Nanobody variants against D-ribose pyranase

The target is D-ribose pyranase, an enzyme that interconverts the ring forms of ribose. Its site combines a helical surface with a loop and the strand that follows.

Target sequence: MLKTGILNPQILSLLSRVRHTNTIVIADRGFPFWSMIETIDISLIDDMPKVLDVLRAIREQSIFGKAWMAQEFLENNSQTIVDSFATAFERISLAHEPHEQFKKRVPHAIGLIRTGETIQYANIILESA

Starting nanobody sequence: EVQLVESGGGLVQPGGSLRLSCAASGRTSSALSMAWYRQAPGKGRELVAGITSNGYTNYADSVKGRFTISRDNAKNTLYLQMNSLRPEDTAVYYCVATFNYFPGLSDWENLENAYWGQGTLVTVSS

Modelled complex:
């Protein structure tokens, strides 16, 4: 039995391959499919799992320095939703950028974890420290 | 839109103390990171101190140990306690807020899409 909180073998495999400056994506339910990168689809039903569940689990297993989200996350979601994400990043810096710019980073990621998240624009790109 | 209003500036003798306040209004949020920047005559704006939404603080080396940044989220107010003031601290002090999250000092180097106050003047002179 692993001592860590992550049980999913595909996520563990992805995290073990992450090296300095590599990126990974945590995607909401509707984020496009990117055929050229590994996709680990763990969506079961709406909001199960959520993006923040995945972020909290992987943050405890690997060291990330930078994160990006779409500016549209701020524009299209309530203050309550925005506030719920604010405490989740700990020592990971977070910048917001236009969604079209955000999407240009995705082909360079070594993997994408798809969730059931229903919050609009809730995708997160994480860069290894 | 976030509006920021600074207060507490003034004339003080070297070695003295001042406390700056910044009241935030409009679309305020506990998710905002906030900071104090300053601009001395003839110089660019520089970071003095920053504080994240969850309380991580960063200080410029020139003010470490003398200045303390703090925030009161219930009042949407940012503070800067300035002790042991020097003539070199003479500047206009600006309150800044951003939805970006900057837990480290170097993160503040790429400050974009930030909200700025009008500034409050601090003069340290005998």
């Amino acid at each position: 039995m692993l001592k860590t909180g992550i049980l999913n073998p595909q996520i563990l495999s992805l995290l073990s391959r992450v090296r300095h400056t590599n990126t990974i994506v945590i995607a909401d339910r509707g984020f496009p499919f990117w055929s050229m990168i590994e996709t680990i689809d763990i969506s079961l039903i709406d909001d199960m799992p959520k993006v923040l569940d995945v972020l909290r689990a992987i943050r405890e297993q690997s060291i990330f320095g930078k994160a990006w989200m779409a500016q549209e996350f701020l524009e299209n979601n309530s203050q309550t939703i925005v506030d719920s994400f604010a405490t989740a990043f700990e020592r990971i810096s977070l910048a917001h950028e236009p969604h079209e710019q955000f999407k240009k980073r995705v082909p360079h990621a070594i993997g994408l974890i798809r969730t059931g998240e229903t919050i609009q624009y809730a995708n997160i790109i994480l860069e290894s420290a | 839109e976030v509006q920021l209003v600074e207060s507490g500036g003034g004339l003080v003798q070297p070695g003295g103390s001042l406390r700056l306040s910044c009241a935030a209004s409009g679309r305020t949020s506990s998710a905002l990171s906030m900071a104090w920047y300053r601009q001395a005559p003839g110089k660019g704006r520089e970071l003095v101190a920053g504080i994240t939404s969850n309380g991580y603080t960063n200080y410029a080396d020139s003010v470490k140990g003398r200045f303390t940044i703090s925030r009161d989220n219930a009042k949407n107010t940012l503070y800067l306690q300035m002790n042991s003031l020097r003539p070199e601290d003479t500047a206009v002090y600006y309150c800044v807020a951003t939805f970006n999250y900057f837990p480290g000092l170097s993160d503040w180097e790429n400050l974009e899409n930030a909200y700025w106050g009008q500034g409050t003047l601090v003069t340290v002179s005998s």

Every structure and change in binding described here is computed, with none measured. Numbering runs sequentially along each chain, without an antibody scheme. Swaps are always in the binder, and each variant is built on the best design so far, the parent.

1. P103Y replaces a CDR3 proline that rests on target R91, I92 and S93. What the swap produces is much weaker predicted binding. The variant has no reliable pose from which to read contacts. Proline's compact ring may hold the loop in a shape that tyrosine cannot maintain.

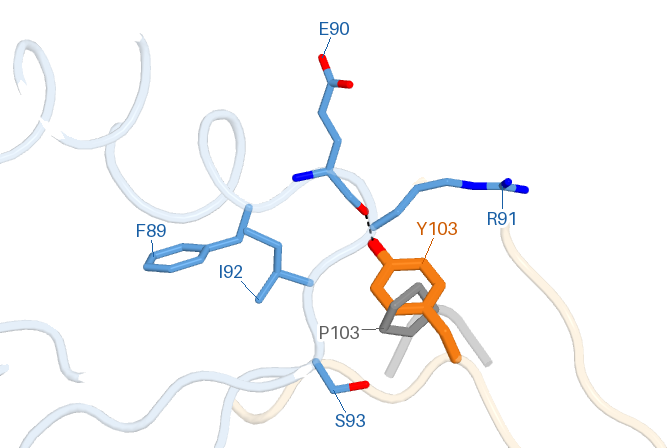
P103Y beside target F89 through S93, with the old side chain in gray, the new one in orange and target residues in blue. Only one of the repeated predictions is pictured each time, with dashes for its possible hydrogen bonds; the discussion ignores those that don't recur across predictions.

2. F102V shrinks a CDR3 residue that only grazes target L94. Predicted affinity after the swap is greatly reduced, and the binder's placement becomes uncertain. So faint a contact hardly explains the loss; perhaps the aromatic ring supports the loop itself.

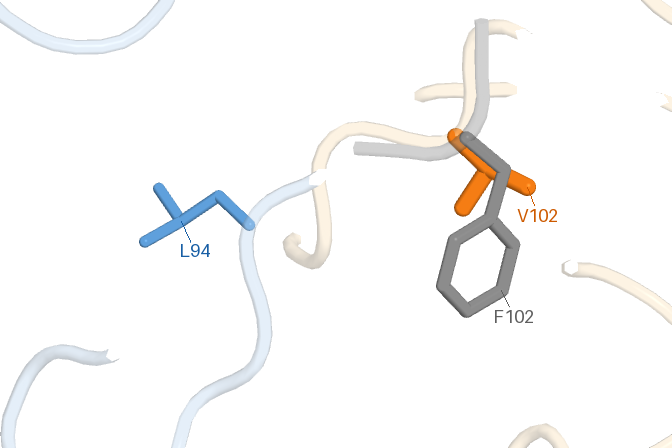
F102V beside target L94.

3. Y56N, F99L and D107E come together. In the parent, Y56 of CDR2 lies against target E90 and R91, while in CDR3, F99 meets target L74 and V82 and D107 meets target S93. The swaps are predicted to make the binder far inferior to the parent. No dependable pose emerges. Lost aromatic surface may matter, but no single swap can be blamed.

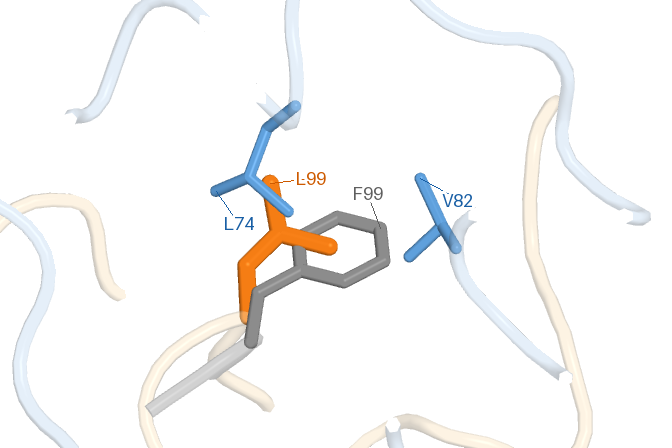
F99L near target L74 and V82, with the variant overlaid on the parent's pose.

4. D107T alone changes the CDR3 residue touching target S93. The result is much weaker modelled binding, without a trustworthy pose. Threonine removes a negative charge and branches close to the backbone, either of which might disturb the loop beside the target strand.

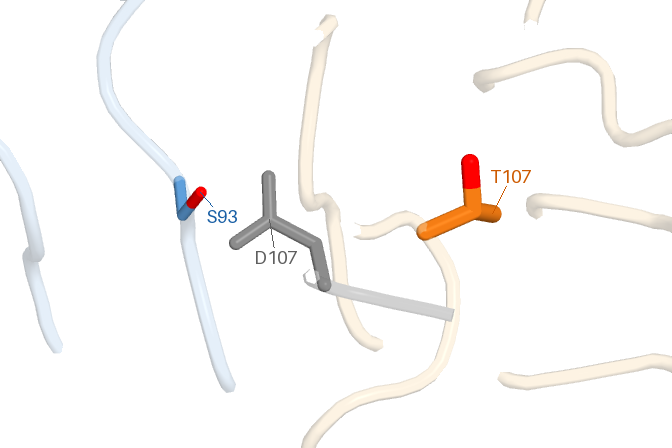
D107T beside target S93.

5. Y101L replaces a CDR3 tyrosine nestled among target F89, E90, I92 and L94. It hydrogen-bonds to the backbone of target E90, and its own backbone pairs with that of target L94. Computed affinity falls sharply. The pose is unresolved, but leucine plausibly lacks both the reach and the hydroxyl that this spot favors.

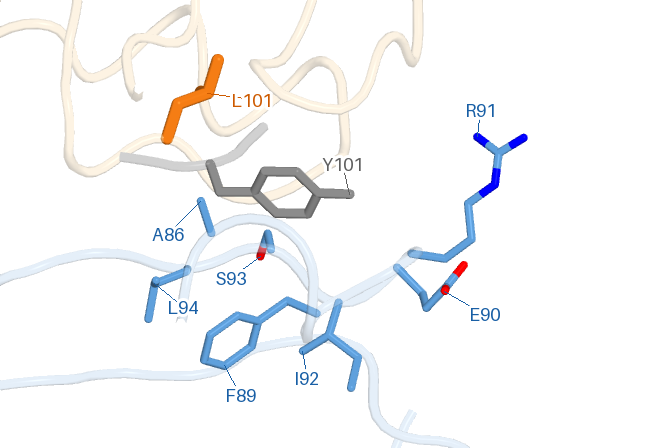
Y101L near target A86 and F89 through L94, with the variant overlaid on the parent's pose.

6. S30W replaces a CDR1 serine that hydrogen-bonds to target D83. In predicted binding, the variant is superior to the parent, and S30W is carried forward. W30 lies against target L74 and E75. Binder Y101 gains contact with target A86, and the backbone of binder P103 bonds to target R91. Binder S29 loses its hydrogen bond to target D83, F99 leaves target V82, and N100 keeps only its bond to the backbone of target H96, alongside its contact with target A95. Burial of the broad indole and a reseated CDR3 probably outweigh these losses.

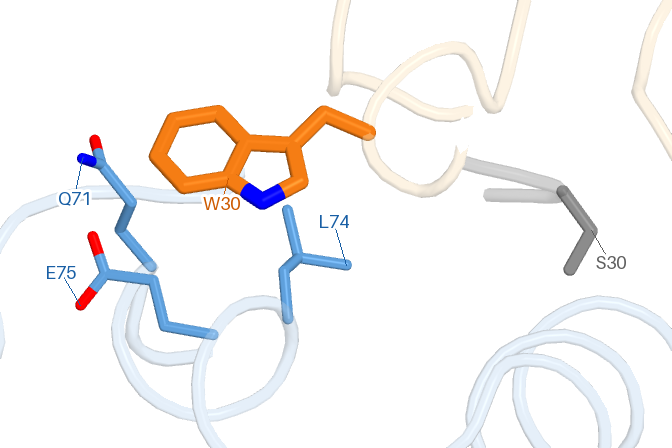
S30W near target Q71, L74 and E75, with the old binder overlaid on the new pose.

7. S29H, N100F and P103M span CDR1 and CDR3. S29 touches target Q79, N100 sits on target A95 and bonds to the target's H96 backbone, and P103 covers target R91 through S93. Together the swaps produce far weaker predicted binding. No credible pose results. Losing the asparagine's hydrogen bond or the proline's rigidity could be responsible, though the effects cannot be separated.

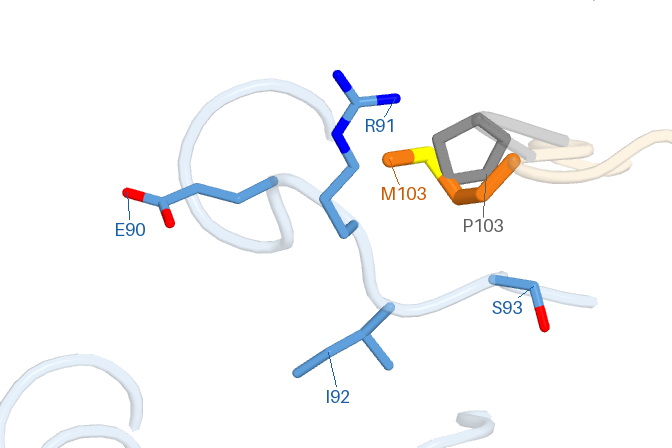
P103M near target E90 through S93, with the variant overlaid on the parent's pose.

8. L32K, N54T and Y101F alter CDR1, CDR2 and CDR3 respectively. L32 contacts target V82, N54 brushes target A86 and T87, and Y101 now bonds to the backbones of target A86 and E90. Expected affinity after these swaps is much reduced. The binder cannot be placed with confidence. A charge beside a nonpolar valine and the missing tyrosine hydroxyl are both plausible causes.

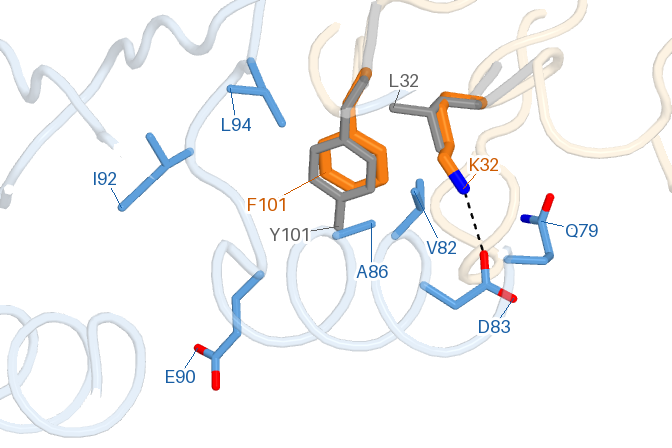
Y101F and L32K with target Q79, V82, D83, A86, E90, I92 and L94.

9. S29F, W30I and Y101L change the serine at target Q79, the tryptophan at target L74 and E75, and the tyrosine between target A86 and L94. The combination is computed to leave the binder far inferior to the parent, with no reliable pose. Y101L was already costly alone and may be enough to account for this.

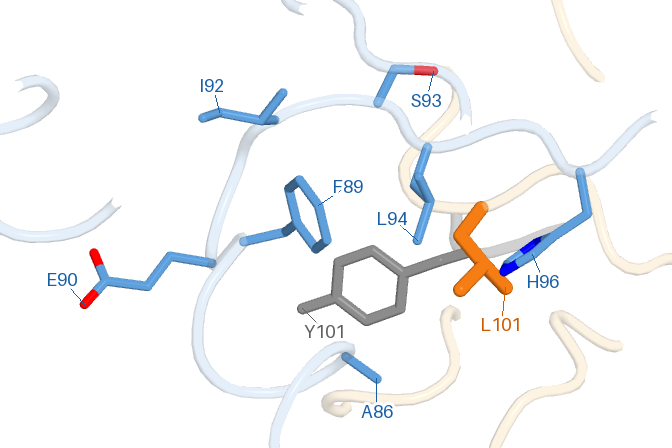
Y101L among target A86, F89, E90, I92, S93, L94 and H96.

10. N54G, Y101E and P103K replace the asparagine skimming target A86 and T87, along with the tyrosine and proline lining the target's loop and strand. What they produce is much weaker modelled binding. The pose is again uncertain. Flexible, charged side chains probably suit these closely packed CDR3 positions poorly, although no swap is isolated here.

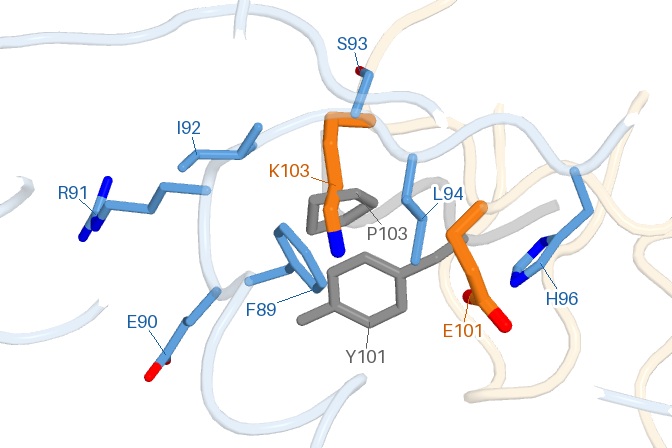
Y101E and P103K near target F89 through L94 and H96.

11. S29F, now alone, enlarges the CDR1 serine touching target Q79. Predicted affinity drops steeply. F29 finds no lasting contact, and binder W30 moves from target L74 and E75 to Q79 and V82. The bulky ring may rearrange CDR1 while adding nothing to the interface.

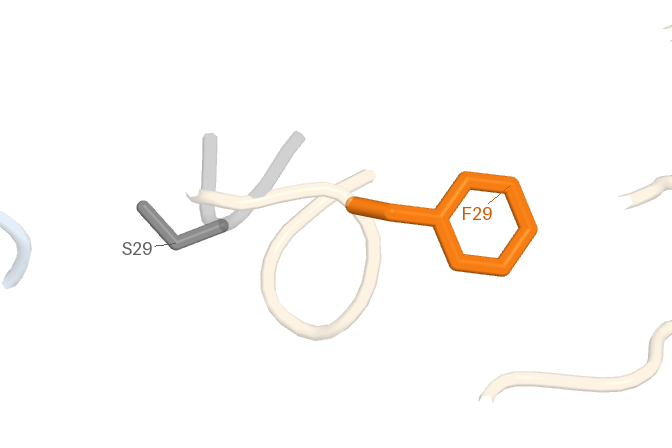
S29F, with the old binder overlaid on the new pose and no target residue near enough to draw.

12. G104Q adds a side chain at a CDR3 glycine that has no persistent target contact. The swap is expected to make the binder superior to the parent, and it joins S30W in the new parent. Q104 hydrogen-bonds to the backbone of target R91, while binder D107 stops resting on target S93. The gain likely comes from an amide long enough to reach the target's main chain.

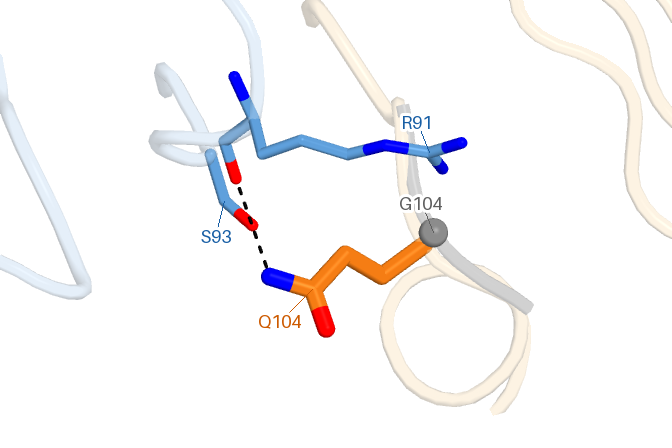
G104Q beside target R91 and S93.

13. R27K, N58S and Y101F are combined. In this parent, R27 of CDR1 has no stable contact, N58 of CDR2 grazes target R91, and Y101 bonds to the backbones of target A86 and E90. The outcome is far weaker computed binding. Neither K27 nor S58 engages the target. F101 keeps contact with target A86 and L94, including the L94 backbone pairing, but loses the other hydrogen bonds and its packing against target F89, E90 and I92. Binder W30 shifts to target Q79 and V82, and binder F99 leaves target H96. The absent hydroxyl is the likeliest cause, though Y101F is not tested alone.

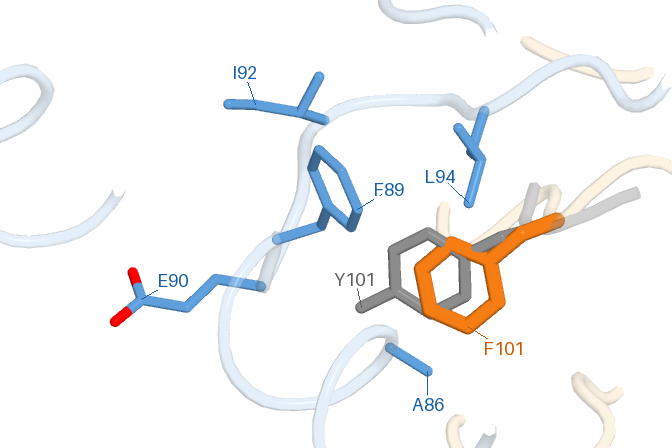
Y101F among target A86, F89, E90, I92 and L94.

14. L111P changes a CDR3 leucine with no consistent target contact. Predicted affinity is essentially unchanged, and the parent stays. P111 does not engage the target either, which probably explains the tolerance.

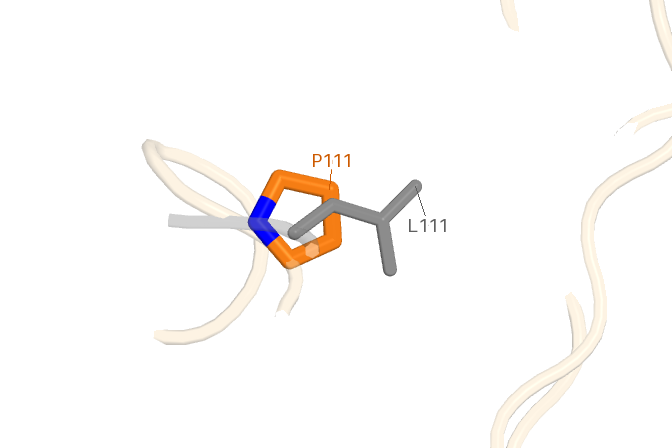
L111P, with no target residue near enough to draw.

15. F99W, F102Y and L111P all lie in CDR3. F99 now rests against target Q71, L74 and H96, while the other residues have no sustained contact. In modelled binding, the variant is superior to the parent, and all its swaps are kept. W99 meets the same target residues, Y102 and P111 stay off the interface, and binder N113 gains a hydrogen bond to the backbone of target H96. The larger indole may cover this patch more fully. L111P was about neutral alone, but the contributions of F99W and F102Y remain entangled.

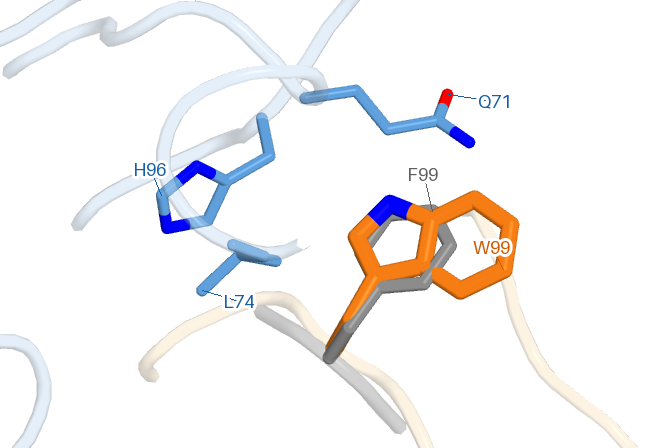
F99W against target Q71, L74 and H96.

The best design overall is variant 15, which carries S30W, F99W, F102Y, G104Q and L111P. It has a confidently modelled interface and is predicted to bind far better than the start.

Final sequence: EVQLVESGGGLVQPGGSLRLSCAASGRTSWALSMAWYRQAPGKGRELVAGITSNGYTNYADSVKGRFTISRDNAKNTLYLQMNSLRPEDTAVYYCVATWNYYPQLSDWENPENAYWGQGTLVTVSS

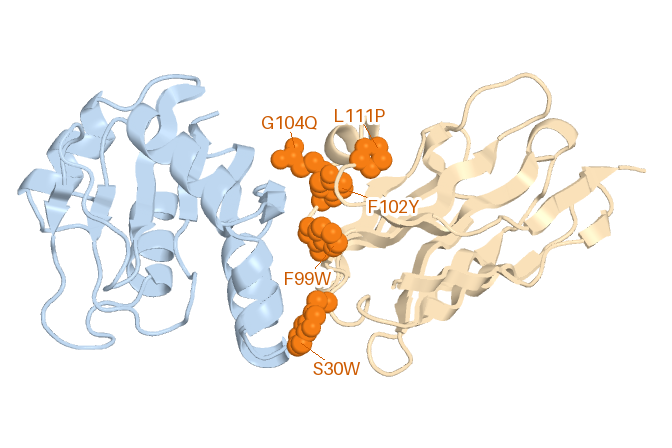
The whole final complex, with the target in pale blue, the binder in pale orange and side chains that differ from the start as orange spheres.

Against this target, the predictions favor a CDR3 that follows the loop and strand and hydrogen-bonds to their backbone. Binder Y101 is central, with its ring among target A86, F89, I92 and L94 and its hydroxyl apparently reaching the backbones of target A86 and E90. Proline at binder position 103 and glutamine at 104 engage target R91. Binder N100 and N113 bond to the backbone of target H96, and binder D107 bonds to target S93.

Around this core, the predictions favor large aromatics: binder W99 at target Q71, L74 and H96, and binder W30 on the helical surface, where it finally rests on target V82. CDR2 contributes Y56 against target E90 and R91, and N54 bonded to the backbone of target A86. The favored binders keep position 29 small and 102 aromatic, while 111 accepts leucine or proline. The swaps to avoid are bulk at 29, valine at 102, threonine at 107, and replacements of Y101 or P103, since every variant that changes either has much weaker predicted binding.